Target, a phosphoglycerate mutase from Actinomycetes: MSTRLVLLRHGQTPLSVDRRYSGRDDVALTDVGHEQAALAAARLASWPISAIITSPLQRTRQTAEPLAAATGLPVTVDEGLIETDFGQWEGLTFAEAAERDPELHRSWIGDIEVAPPGGESFADAARRVAAARAAIVAAHPDETVVVVSHVTPIKSVLREAMKVGPELLYGLHLDLASVSLVEYFADGGSVGRLVNDTSHLRSYPLA
Starting binder, a 70-residue minibinder: MTLEEVLSIPRVQELIKEYKDASYIELFYYILDYLKNGIDDDDYSEEERENFRKAYNVLSDYGYDNIVGD

Folding the sequences together gives this model.
């Protein structure tokens, strides 16, 4: 008896193209992002999916739309799946954030308890996401659920399930529209089945 | 401009030697500061300041891709 979470990172946005911090800004998918969403849906539509859950942000809802259409399943929103609030660093590049807040930015990279100015730490985001993940698993015994979310929430789910330290946040890459899979057992065990799988994106260049 | 070209800048090589005991994050920030100061230094020609800007942007992309891990 187990619950399977299919973790789908949203597709491309203008901020992802420009390597800019993207958290609470409600940017939409690019045309490439919509194509990625369609490819993910084509792959996942034949899977035994019972539910589709997204964050409240349009990039995750837009990413879910082709799958919802292909399966006939409604899309529900879970507020706890929203990306990290980058606060004053929203829309900035690495260098721009480093220039604005040199000591804080440096400390932030080395410590998940440090928050961007006016934002939330990765540790706070991880706690929020862990609560959402637990509620979803409890509500879907023996089901496969597609969760469409963002890079940091998905990494925190993977880190929790695999019981690894915060270093995973810095050592793992998740491509846009990638698929990861975690299985949760009734005894409280969990296992990662897929991490950062992009087989549906066969012509997508690594950039 | 490539990362190899940025690392080949003589002053960057001097920073690497000077701060050989620093963590790679600390060294990364020292190099970034040097490049930023070059952009803002009116004693450099416009062409030289543009080269600093290109190098600065290379390091910014590197930091995003490899230090933040996204």
């Amino acid at each position: 008896m187990s619950t399977r979470l299919v973790l789908l990172r949203h597709g491309q946005t203008p901020l992802s193209v420009d390597r800019r911090y993207s958290g609470r800004d409600d940017v939409a998918l690019t045309d490439v992002g919509h194509e990625q969403a369609a490819l993910a849906a084509a792959r996942l539509a034949s899977w035994p999916i019972s539910a589709i859950i997204t964050s409240p942000l349009q990039r995750t809802r837009q990413t879910a739309e082709p799958l919802a259409a292909a399966t006939g399943l409604p899309v529900t929103v879970d507020e706890g799946l929203i990306e990290t609030d980058f606060g004053q660093w929203e829309g900035l590049t690495f260098a721009e954030a480093a220039e604005r807040d040199p000591e804080l930015h440096r400390s932030w990279i080395g410590d998940i308890e440090v928050a961007p100015p006016g934002g939330e730490s990765f540790a706070d985001a991880a706690r929020r996401v862990a609560a959402a993940r637990a509620a979803i698993v409890a509500a879907h015994p023996d089901e496969t659920v597609v969760v469409v979310s963002h890079v940091t929430p998905i990494k925190s789910v993977l880190r929790e399930a695999m019981k690894v330290g915060p270093e995973l946040l810095y050592g793992l890459h998740l491509d846009l529209a990638s698929v990861s899979l975690v299985e949760y057992f009734a005894d409280g065990g969990s296992v990662g089945r897929l991490v950062n799988d992009t087989s549906h994106l066969r012509s997508y260049p690594l950039a | 401009m490539t990362l190899e070209e940025v690392l080949s800048i003589p002053r960057v090589q001097e920073l690497i030697k000077e701060y050989k005991d620093a963590s790679y994050i600390e060294l990364f920030y020292y190099i970034l500061d040097y490049l930023k100061n070059g952009i803002d230094d009116d004693d450099y020609s416009e062409e030289e300041r543009e080269n600093f800007r290109k190098a600065y942007n290379v390091l910014s992309d590197y930091g995003y891709d490899n230090i933040v891990g996204d």

The binder sat on a patch of the target built mainly from helices, with Phe94, Ala95, Glu99, His105, Arg106 and Ile109 near its middle. Arg19, Arg20 and Tyr21 lay on a loop to one side, and Lys155 and the stretch from Tyr170 to His173 formed another edge. Two binder helices did most of the work. From the third helix, Phe28 and Leu32 covered the target's Phe94 and Ala95, Tyr29 hydrogen-bonded to His105, and Lys36 paired with Glu99. From the fourth, Tyr56 and Ser60 held the stretch from Thr93 to Glu99, while Tyr64 and Asp65 met the arginine loop. At the binder's C-terminus, Gly69 made a backbone hydrogen bond to Lys155 and Asp70 a salt bridge to Arg9. Every structure and every change in binding described here was computed, not measured in a laboratory.

The first candidate carried Tyr64→Asp. Tyr64, on the binder's fourth helix, lay against the target's Arg19 and Arg20. Honestly, the Tyr64→Asp mutant looked like a large step backward in the predictions, and the starting design remained the running best. The model gave no trustworthy placement for Asp64. A likely reason is that a small charged side chain could not replace the broad aromatic surface of Tyr.

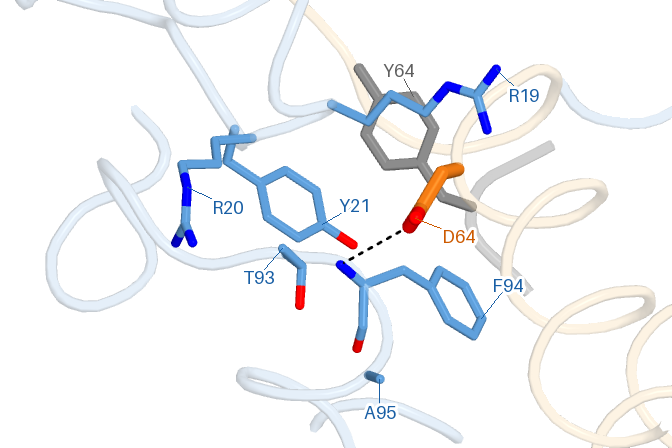
Tyr64→Asp in close-up, with the old side chain in gray, the new one in orange and target residues including Arg19, Arg20 and Tyr21 in blue. Here and below, any dashes link polar atoms that lie close in one sampled model; the description keeps to bonds found in a majority of the models.

The next edit was Asp65→Asn, one position along the same helix. Asp65 rested on the target's Arg19 and formed a salt bridge with it. Under Asp65→Asn, predicted affinity for the target went down, and the edit was dropped. Asn65 had no dependable modelled position. Asn is close to Asp in size but carries no charge, so the loss of the ionic pairing probably explains the result.

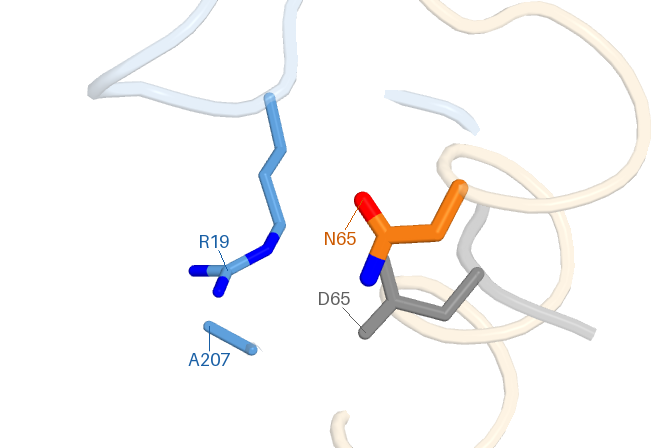
Asp65→Asn in close-up, with the target's Arg19 and Ala207.

Gly69→Asn changed the loop that follows the fourth helix. Gly69 has no side chain, and its one listed contact was the backbone hydrogen bond to the target's Lys155. What happened to predicted binding with Gly69→Asn was that it went up, and this version became the running best. The backbone bond stayed, and the Asn side chain added hydrogen bonds to the backbone of Tyr170 and Leu172 and to His173, which it also packed against. Those added polar contacts plausibly account for the gain.

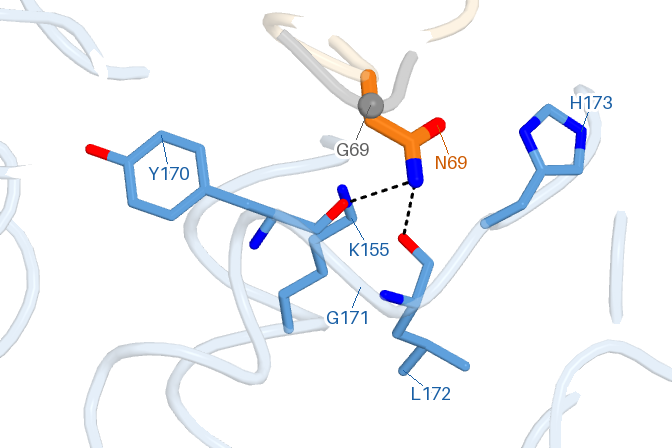
Gly69→Asn in close-up, with the target's Lys155, Tyr170, Gly171, Leu172 and His173.

Tyr64→Glu returned to the arginine loop, now with Asn69 in place. Tyr64 lay against the target's Arg19, Arg20 and Tyr21. With Tyr64→Glu engineered into the binder, the target was predicted to find it a much looser partner, so Tyr64 stayed. No reliable position emerged for Glu64. As with Asp, a negative charge near two arginines did not make up for the missing aromatic ring, which suggests that the ring's surface matters more here than charge attraction.

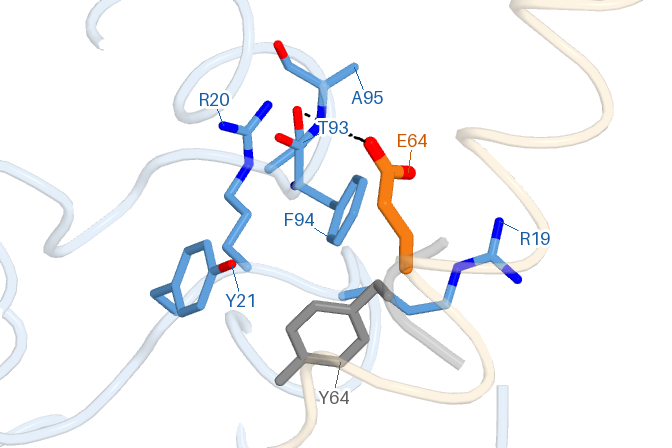
Tyr64→Glu in close-up, with target residues including Arg19, Arg20 and Tyr21.

Tyr29→Phe removed a single hydroxyl from the third helix. Tyr29 packed against the target's Phe94, Ala98, Arg106 and Ile109 and hydrogen-bonded to His105. Honestly, the Tyr29→Phe mutant looked like a step backward by prediction, and the running best was unchanged. Phe29 kept Phe94, Arg106 and Ile109 but lost the His105 bond and the Ala98 contact. The binder's Asp33 gained a salt bridge with Arg106, evidently not enough to compensate. The lost hydrogen bond is the likeliest cause.

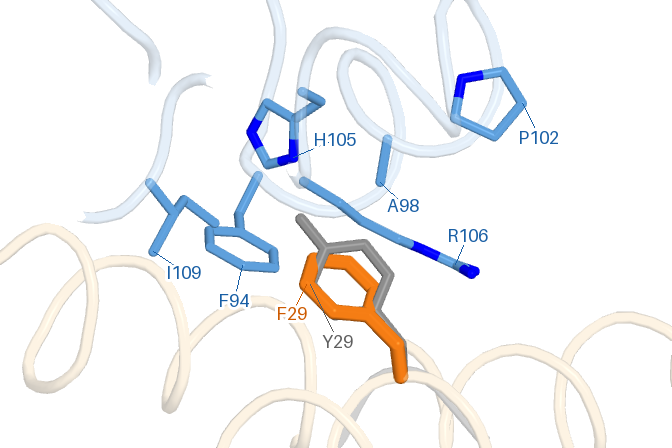
Tyr29→Phe in close-up, with the target's Phe94, Ala98, Pro102, His105, Arg106 and Ile109.

Asp65→Tyr tested an aromatic residue where Asp65 paired with the target's Arg19. Under Asp65→Tyr, predicted affinity for the target went down sharply, and Asp65 was kept. Tyr65 could not be placed with any confidence. Like Asn, Tyr has no negative charge to offer Arg19, and it is far bulkier as well, which may be why it fared worse than Asn had.

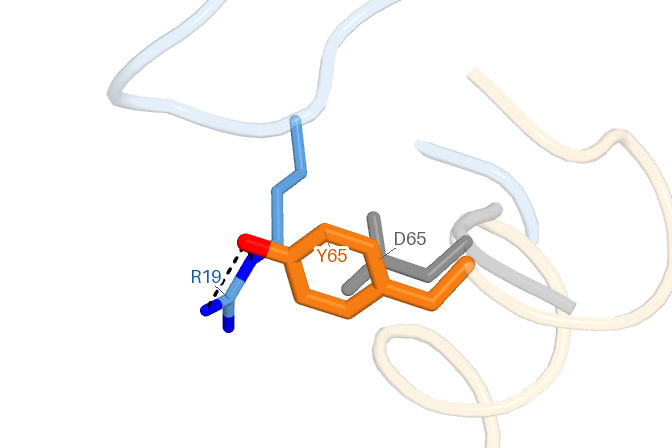
Asp65→Tyr in close-up, with the target's Arg19.

Phe28→His altered a residue on the third helix whose ring packed against the target's Phe94. What happened to predicted binding with Phe28→His was that it went down by a wide margin, and the edit was not carried forward. The modelled position of His28 was not dependable. His is also aromatic but smaller and more polar, so it was probably a poorer match for a greasy neighbor such as Phe94.

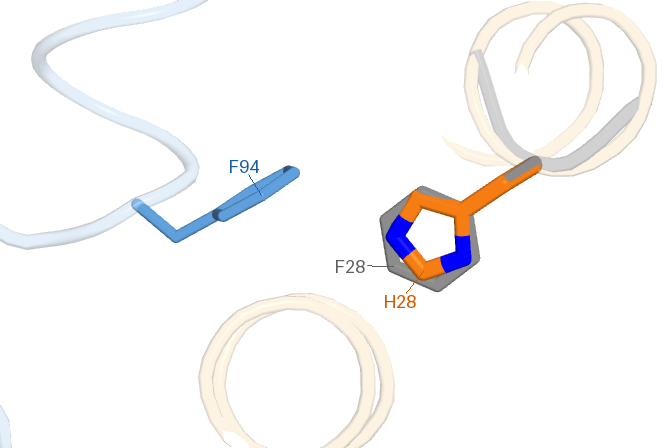
Phe28→His in close-up, with the variant laid onto the earlier design's pose and the target's Phe94 shown.

Lys36→Leu came further along that helix, where Lys36 packed on the target's Glu99 and formed a salt bridge with it. With Lys36→Leu engineered into the binder, the target was predicted to find it a looser partner, and Lys36 stayed. Leu36 still packed on Glu99, but the salt bridge was gone. An uncharged side chain leaves that acid without its partner, which probably explains the drop.

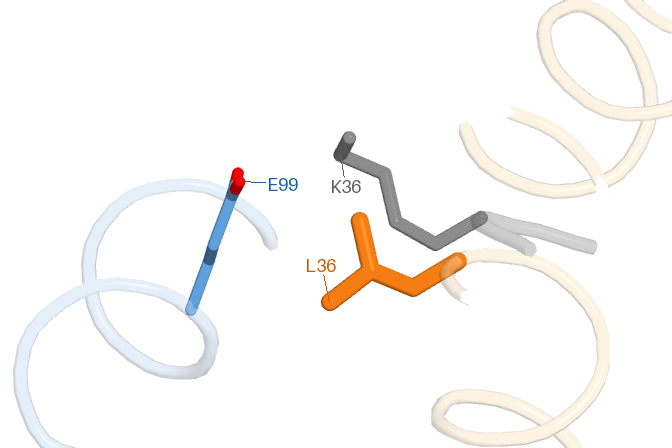
Lys36→Leu in close-up, with the target's Glu99.

Ser60→Asn enlarged a small residue on the fourth helix. Ser60 hydrogen-bonded to the target's Thr93 and to the backbone of Ala95, and packed on Ala95. Honestly, the Ser60→Asn mutant looked like a large step backward in the modelling, and Ser60 was retained. Asn60 had no settled position. Asn can also form hydrogen bonds, so its greater size in a closely packed spot is the likelier problem.

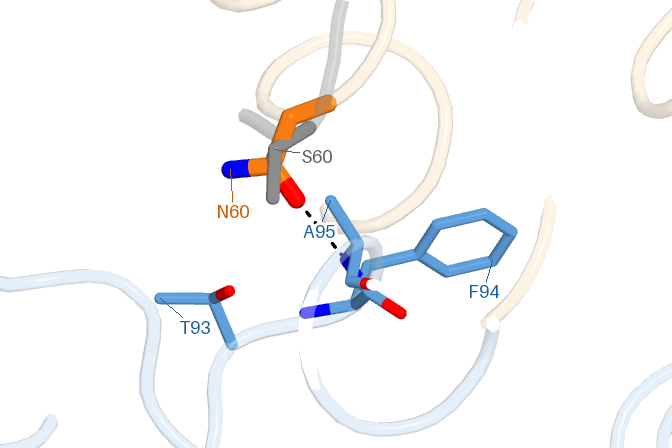
Ser60→Asn in close-up, with the target's Thr93, Phe94 and Ala95.

Asn69→Ser revisited the loop position that now held Asn. Asn69 bonded to the target's Lys155 through its backbone and to Tyr170, Leu172 and His173 through its side chain. Under Asn69→Ser, predicted affinity for the target went down steeply, and Asn69 stayed. Ser69 kept no steady contact with the target, and the binder's Leu32 lost its packing on Phe94, although Asp61 gained a salt bridge with Arg19. Ser is polar too, but probably too short to replace what Asn did.

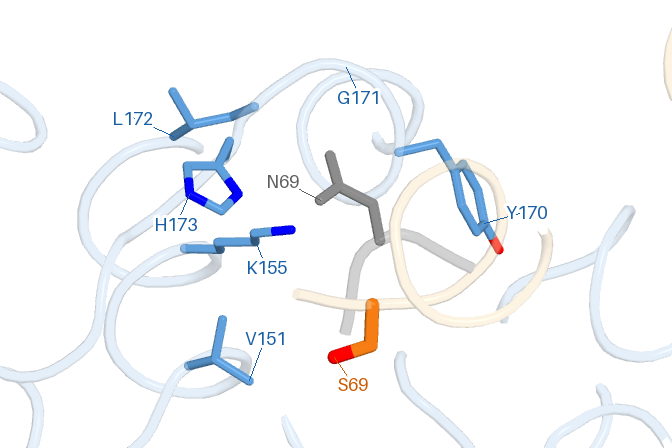
Asn69→Ser in close-up, with the target's Val151, Lys155, Tyr170, Gly171, Leu172 and His173.

Asp70→Pro changed the binder's C-terminal residue. In the running best, Asp70 sat close to the target's Glu83, two negative charges near each other. What happened to predicted binding with Asp70→Pro was that it went up, and the edit was carried forward. Pro70 made only slight contact with Arg9 and Val151, so new packing hardly explains the gain. Relief of the repulsion with Glu83 is a reasonable inference.

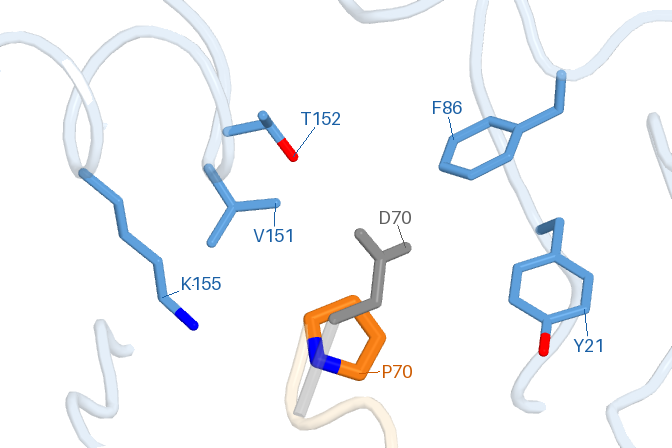
Asp70→Pro in close-up, with the target's Tyr21, Phe86, Val151, Thr152 and Lys155.

Gly63→Asn put a side chain on the fourth helix at a point where Gly63 only grazed the target's Phe94. With Gly63→Asn engineered into the binder, the target was predicted to find it a far looser partner, and Gly63 remained. The model was unsure where Asn63 belonged. The helix probably runs too near the target here to leave room for a polar side chain.

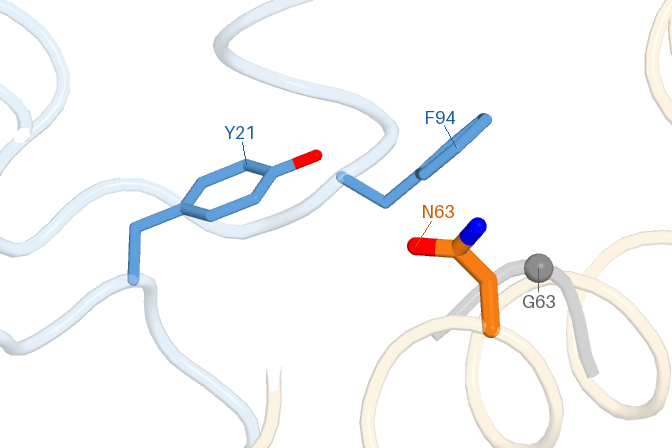
Gly63→Asn in close-up, with the target's Tyr21 and Phe94.

Leu32→Asp placed a charge on the third helix, where Leu32 packed against the target's Phe94 and Ala95. Honestly, the Leu32→Asp mutant looked like a large step backward by prediction, and Leu32 was kept. The whole binder shifted, and Asp32 held no steady contact. Phe28 and Ile25 picked up new packing, but the Lys36 salt bridge with Glu99 and the Tyr56 hydrogen bond to the backbone of Ala95 were lost. A charged residue is a poor fit for such an apolar spot.

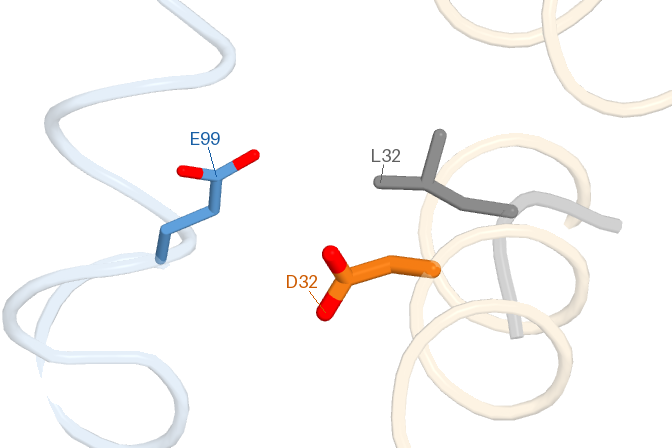
Leu32→Asp in close-up, with the old binder laid onto the new pose and the target's Glu99 shown.

Tyr64→Phe took only the hydroxyl from the residue lying against the target's Arg19, Arg20 and Tyr21. Under Tyr64→Phe, predicted affinity for the target held steady, and with no gain to bank, Tyr64 stayed in the running best. Phe64 kept all three contacts, though the binder's Val68 lost its packing on Tyr21. The hydroxyl seems to matter little, in keeping with the idea that the ring does the work.

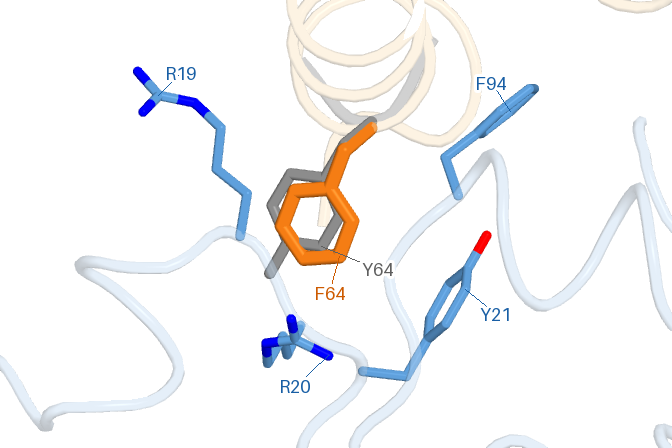
Tyr64→Phe in close-up, with the target's Arg19, Arg20, Tyr21 and Phe94.

Gly63→Glu tried a longer, charged side chain at the position that just brushed the target's Phe94. What happened to predicted binding with Gly63→Glu was that it went down heavily, and Gly63 stayed again. Glu63 had no believable placement. Both replacements tried here were larger and more polar than Gly, so either property could be to blame.

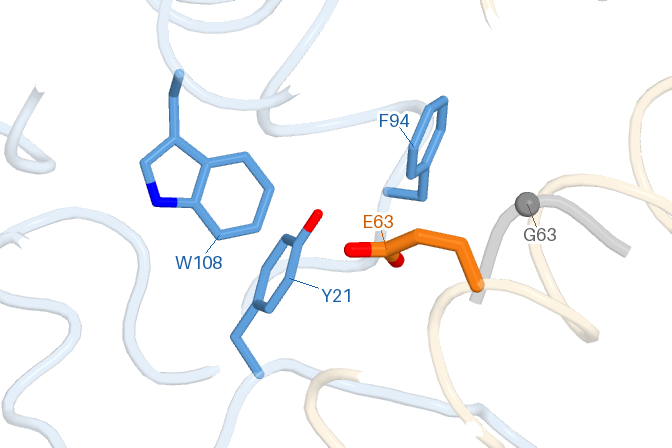
Gly63→Glu in close-up, with the target's Tyr21, Phe94 and Trp108.

Tyr56→Trp exchanged one aromatic residue for a larger one on the fourth helix. Tyr56 packed on the target's Ala95 and hydrogen-bonded to its backbone. With Tyr56→Trp engineered into the binder, the target was predicted to find it a tighter partner, and Trp56 entered the running best. Trp56 still packed on Ala95 but gave up the hydrogen bond. The listed contacts do not account for the gain; the larger aromatic surface may have outweighed the lost bond.

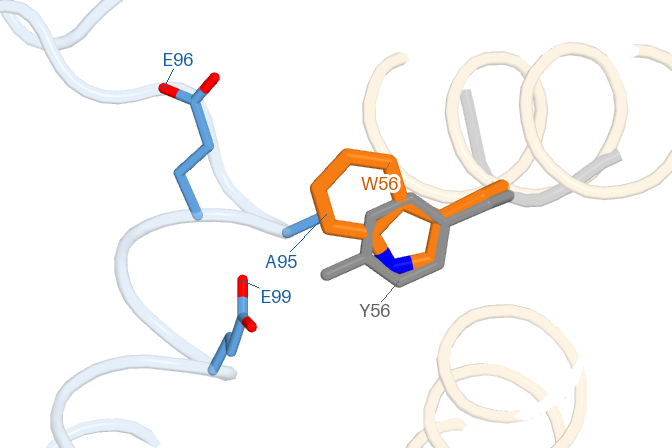
Tyr56→Trp in close-up, with the target's Ala95, Glu96 and Glu99.

Tyr29→Trp made a similar exchange on the third helix, where Tyr29 packed on the target's Phe94, Ala98, His105, Arg106 and Ile109 and hydrogen-bonded to His105. Honestly, the Tyr29→Trp mutant looked like a step backward in the predictions, and Tyr29 stayed. Trp29 lost His105 and Ala98. New salt bridges from the binder's Asp33 to Arg106 and Arg53 to Glu99 did not rescue it, and Lys36 lost its own bridge to Glu99. Phe had also lost the His105 bond, so that bond is again the likely reason.

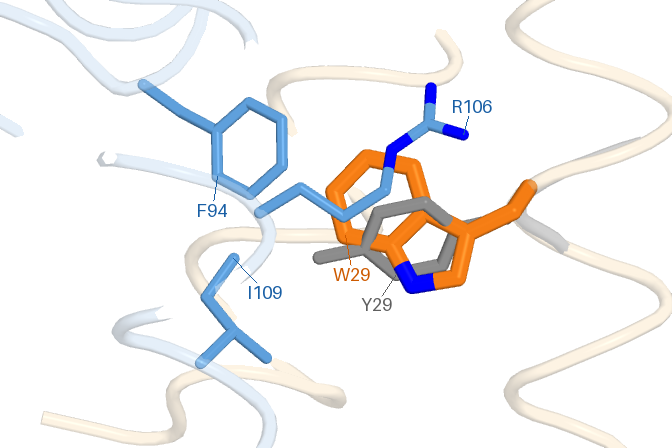
Tyr29→Trp in close-up, with the old binder laid onto the new pose and the target's Phe94, Arg106 and Ile109 shown.

Glu26→Phe put an aromatic residue near the start of the third helix, where Glu26 made only slight contact with the target's Arg106. Under Glu26→Phe, predicted affinity for the target went down severely, and Glu26 was kept. Phe26 did pack on Ile109, but Tyr29 lost its own contact there and Tyr64 lost Tyr21. The bulky newcomer probably gained its contact at the expense of better ones.

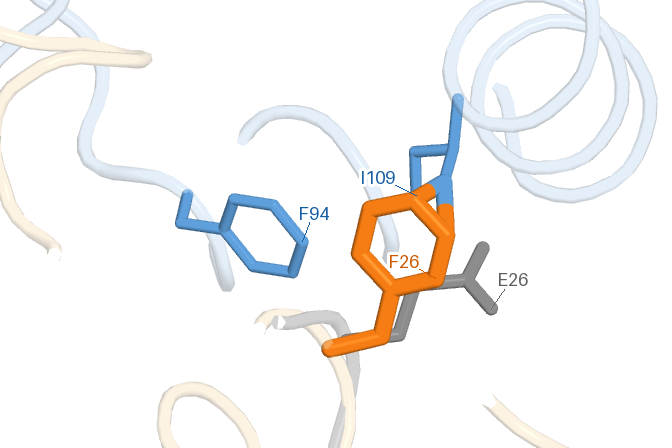
Glu26→Phe in close-up, with the old binder laid onto the new pose and the target's Phe94 and Ile109 shown.

The overall best was therefore the starting binder with Gly69→Asn, Asp70→Pro and Tyr56→Trp, predicted to bind far better than the original: MTLEEVLSIPRVQELIKEYKDASYIELFYYILDYLKNGIDDDDYSEEERENFRKAWNVLSDYGYDNIVNP

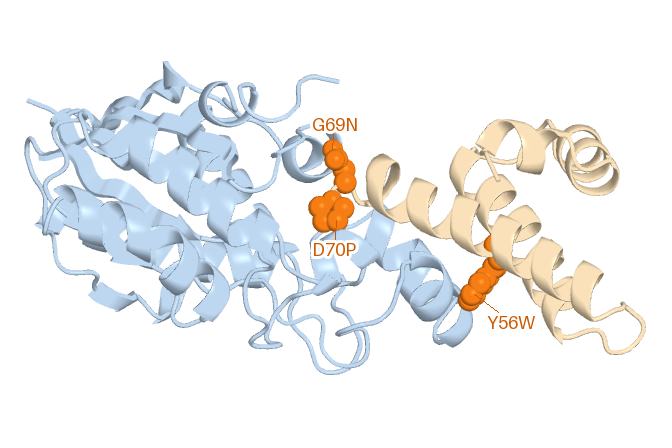
The whole final complex, with the target in pale blue, the binder in pale orange and the side chains that differ from the start as orange spheres.

Taken together, the predictions favored a binder that covers the target's Phe94 and Ala95 with apolar side chains and surrounds them with a few well-matched polar contacts. Positions 28 and 32 did best as Phe and Leu; His at the first and Asp at the second were both costly. Position 56 favored a large aromatic residue, with Trp ahead of Tyr. Position 29 favored Tyr, since both Phe and Trp lost the hydrogen bond to His105.

Charge mattered where it had a clear partner. Lys36 suited Glu99, and Asp65 suited Arg19. Beside Arg19 and Arg20, however, position 64 wanted an aromatic ring, Tyr or Phe, and not an acid. Position 60 favored small, hydrogen-bonding Ser over Asn, and position 63 favored Gly over the two larger, polar residues tried. At position 69, Asn was preferred to both Gly and Ser, apparently because it reached the Tyr170 to His173 stretch. At position 70, Pro was preferred to an acid near Glu83, though the reason is less certain.

The predictions also warned against filling a lightly used position simply to gain a contact, as Phe at position 26 showed. Asp61, Ile67 and Val68 touched the target too, but were never varied, so their preferences remain open.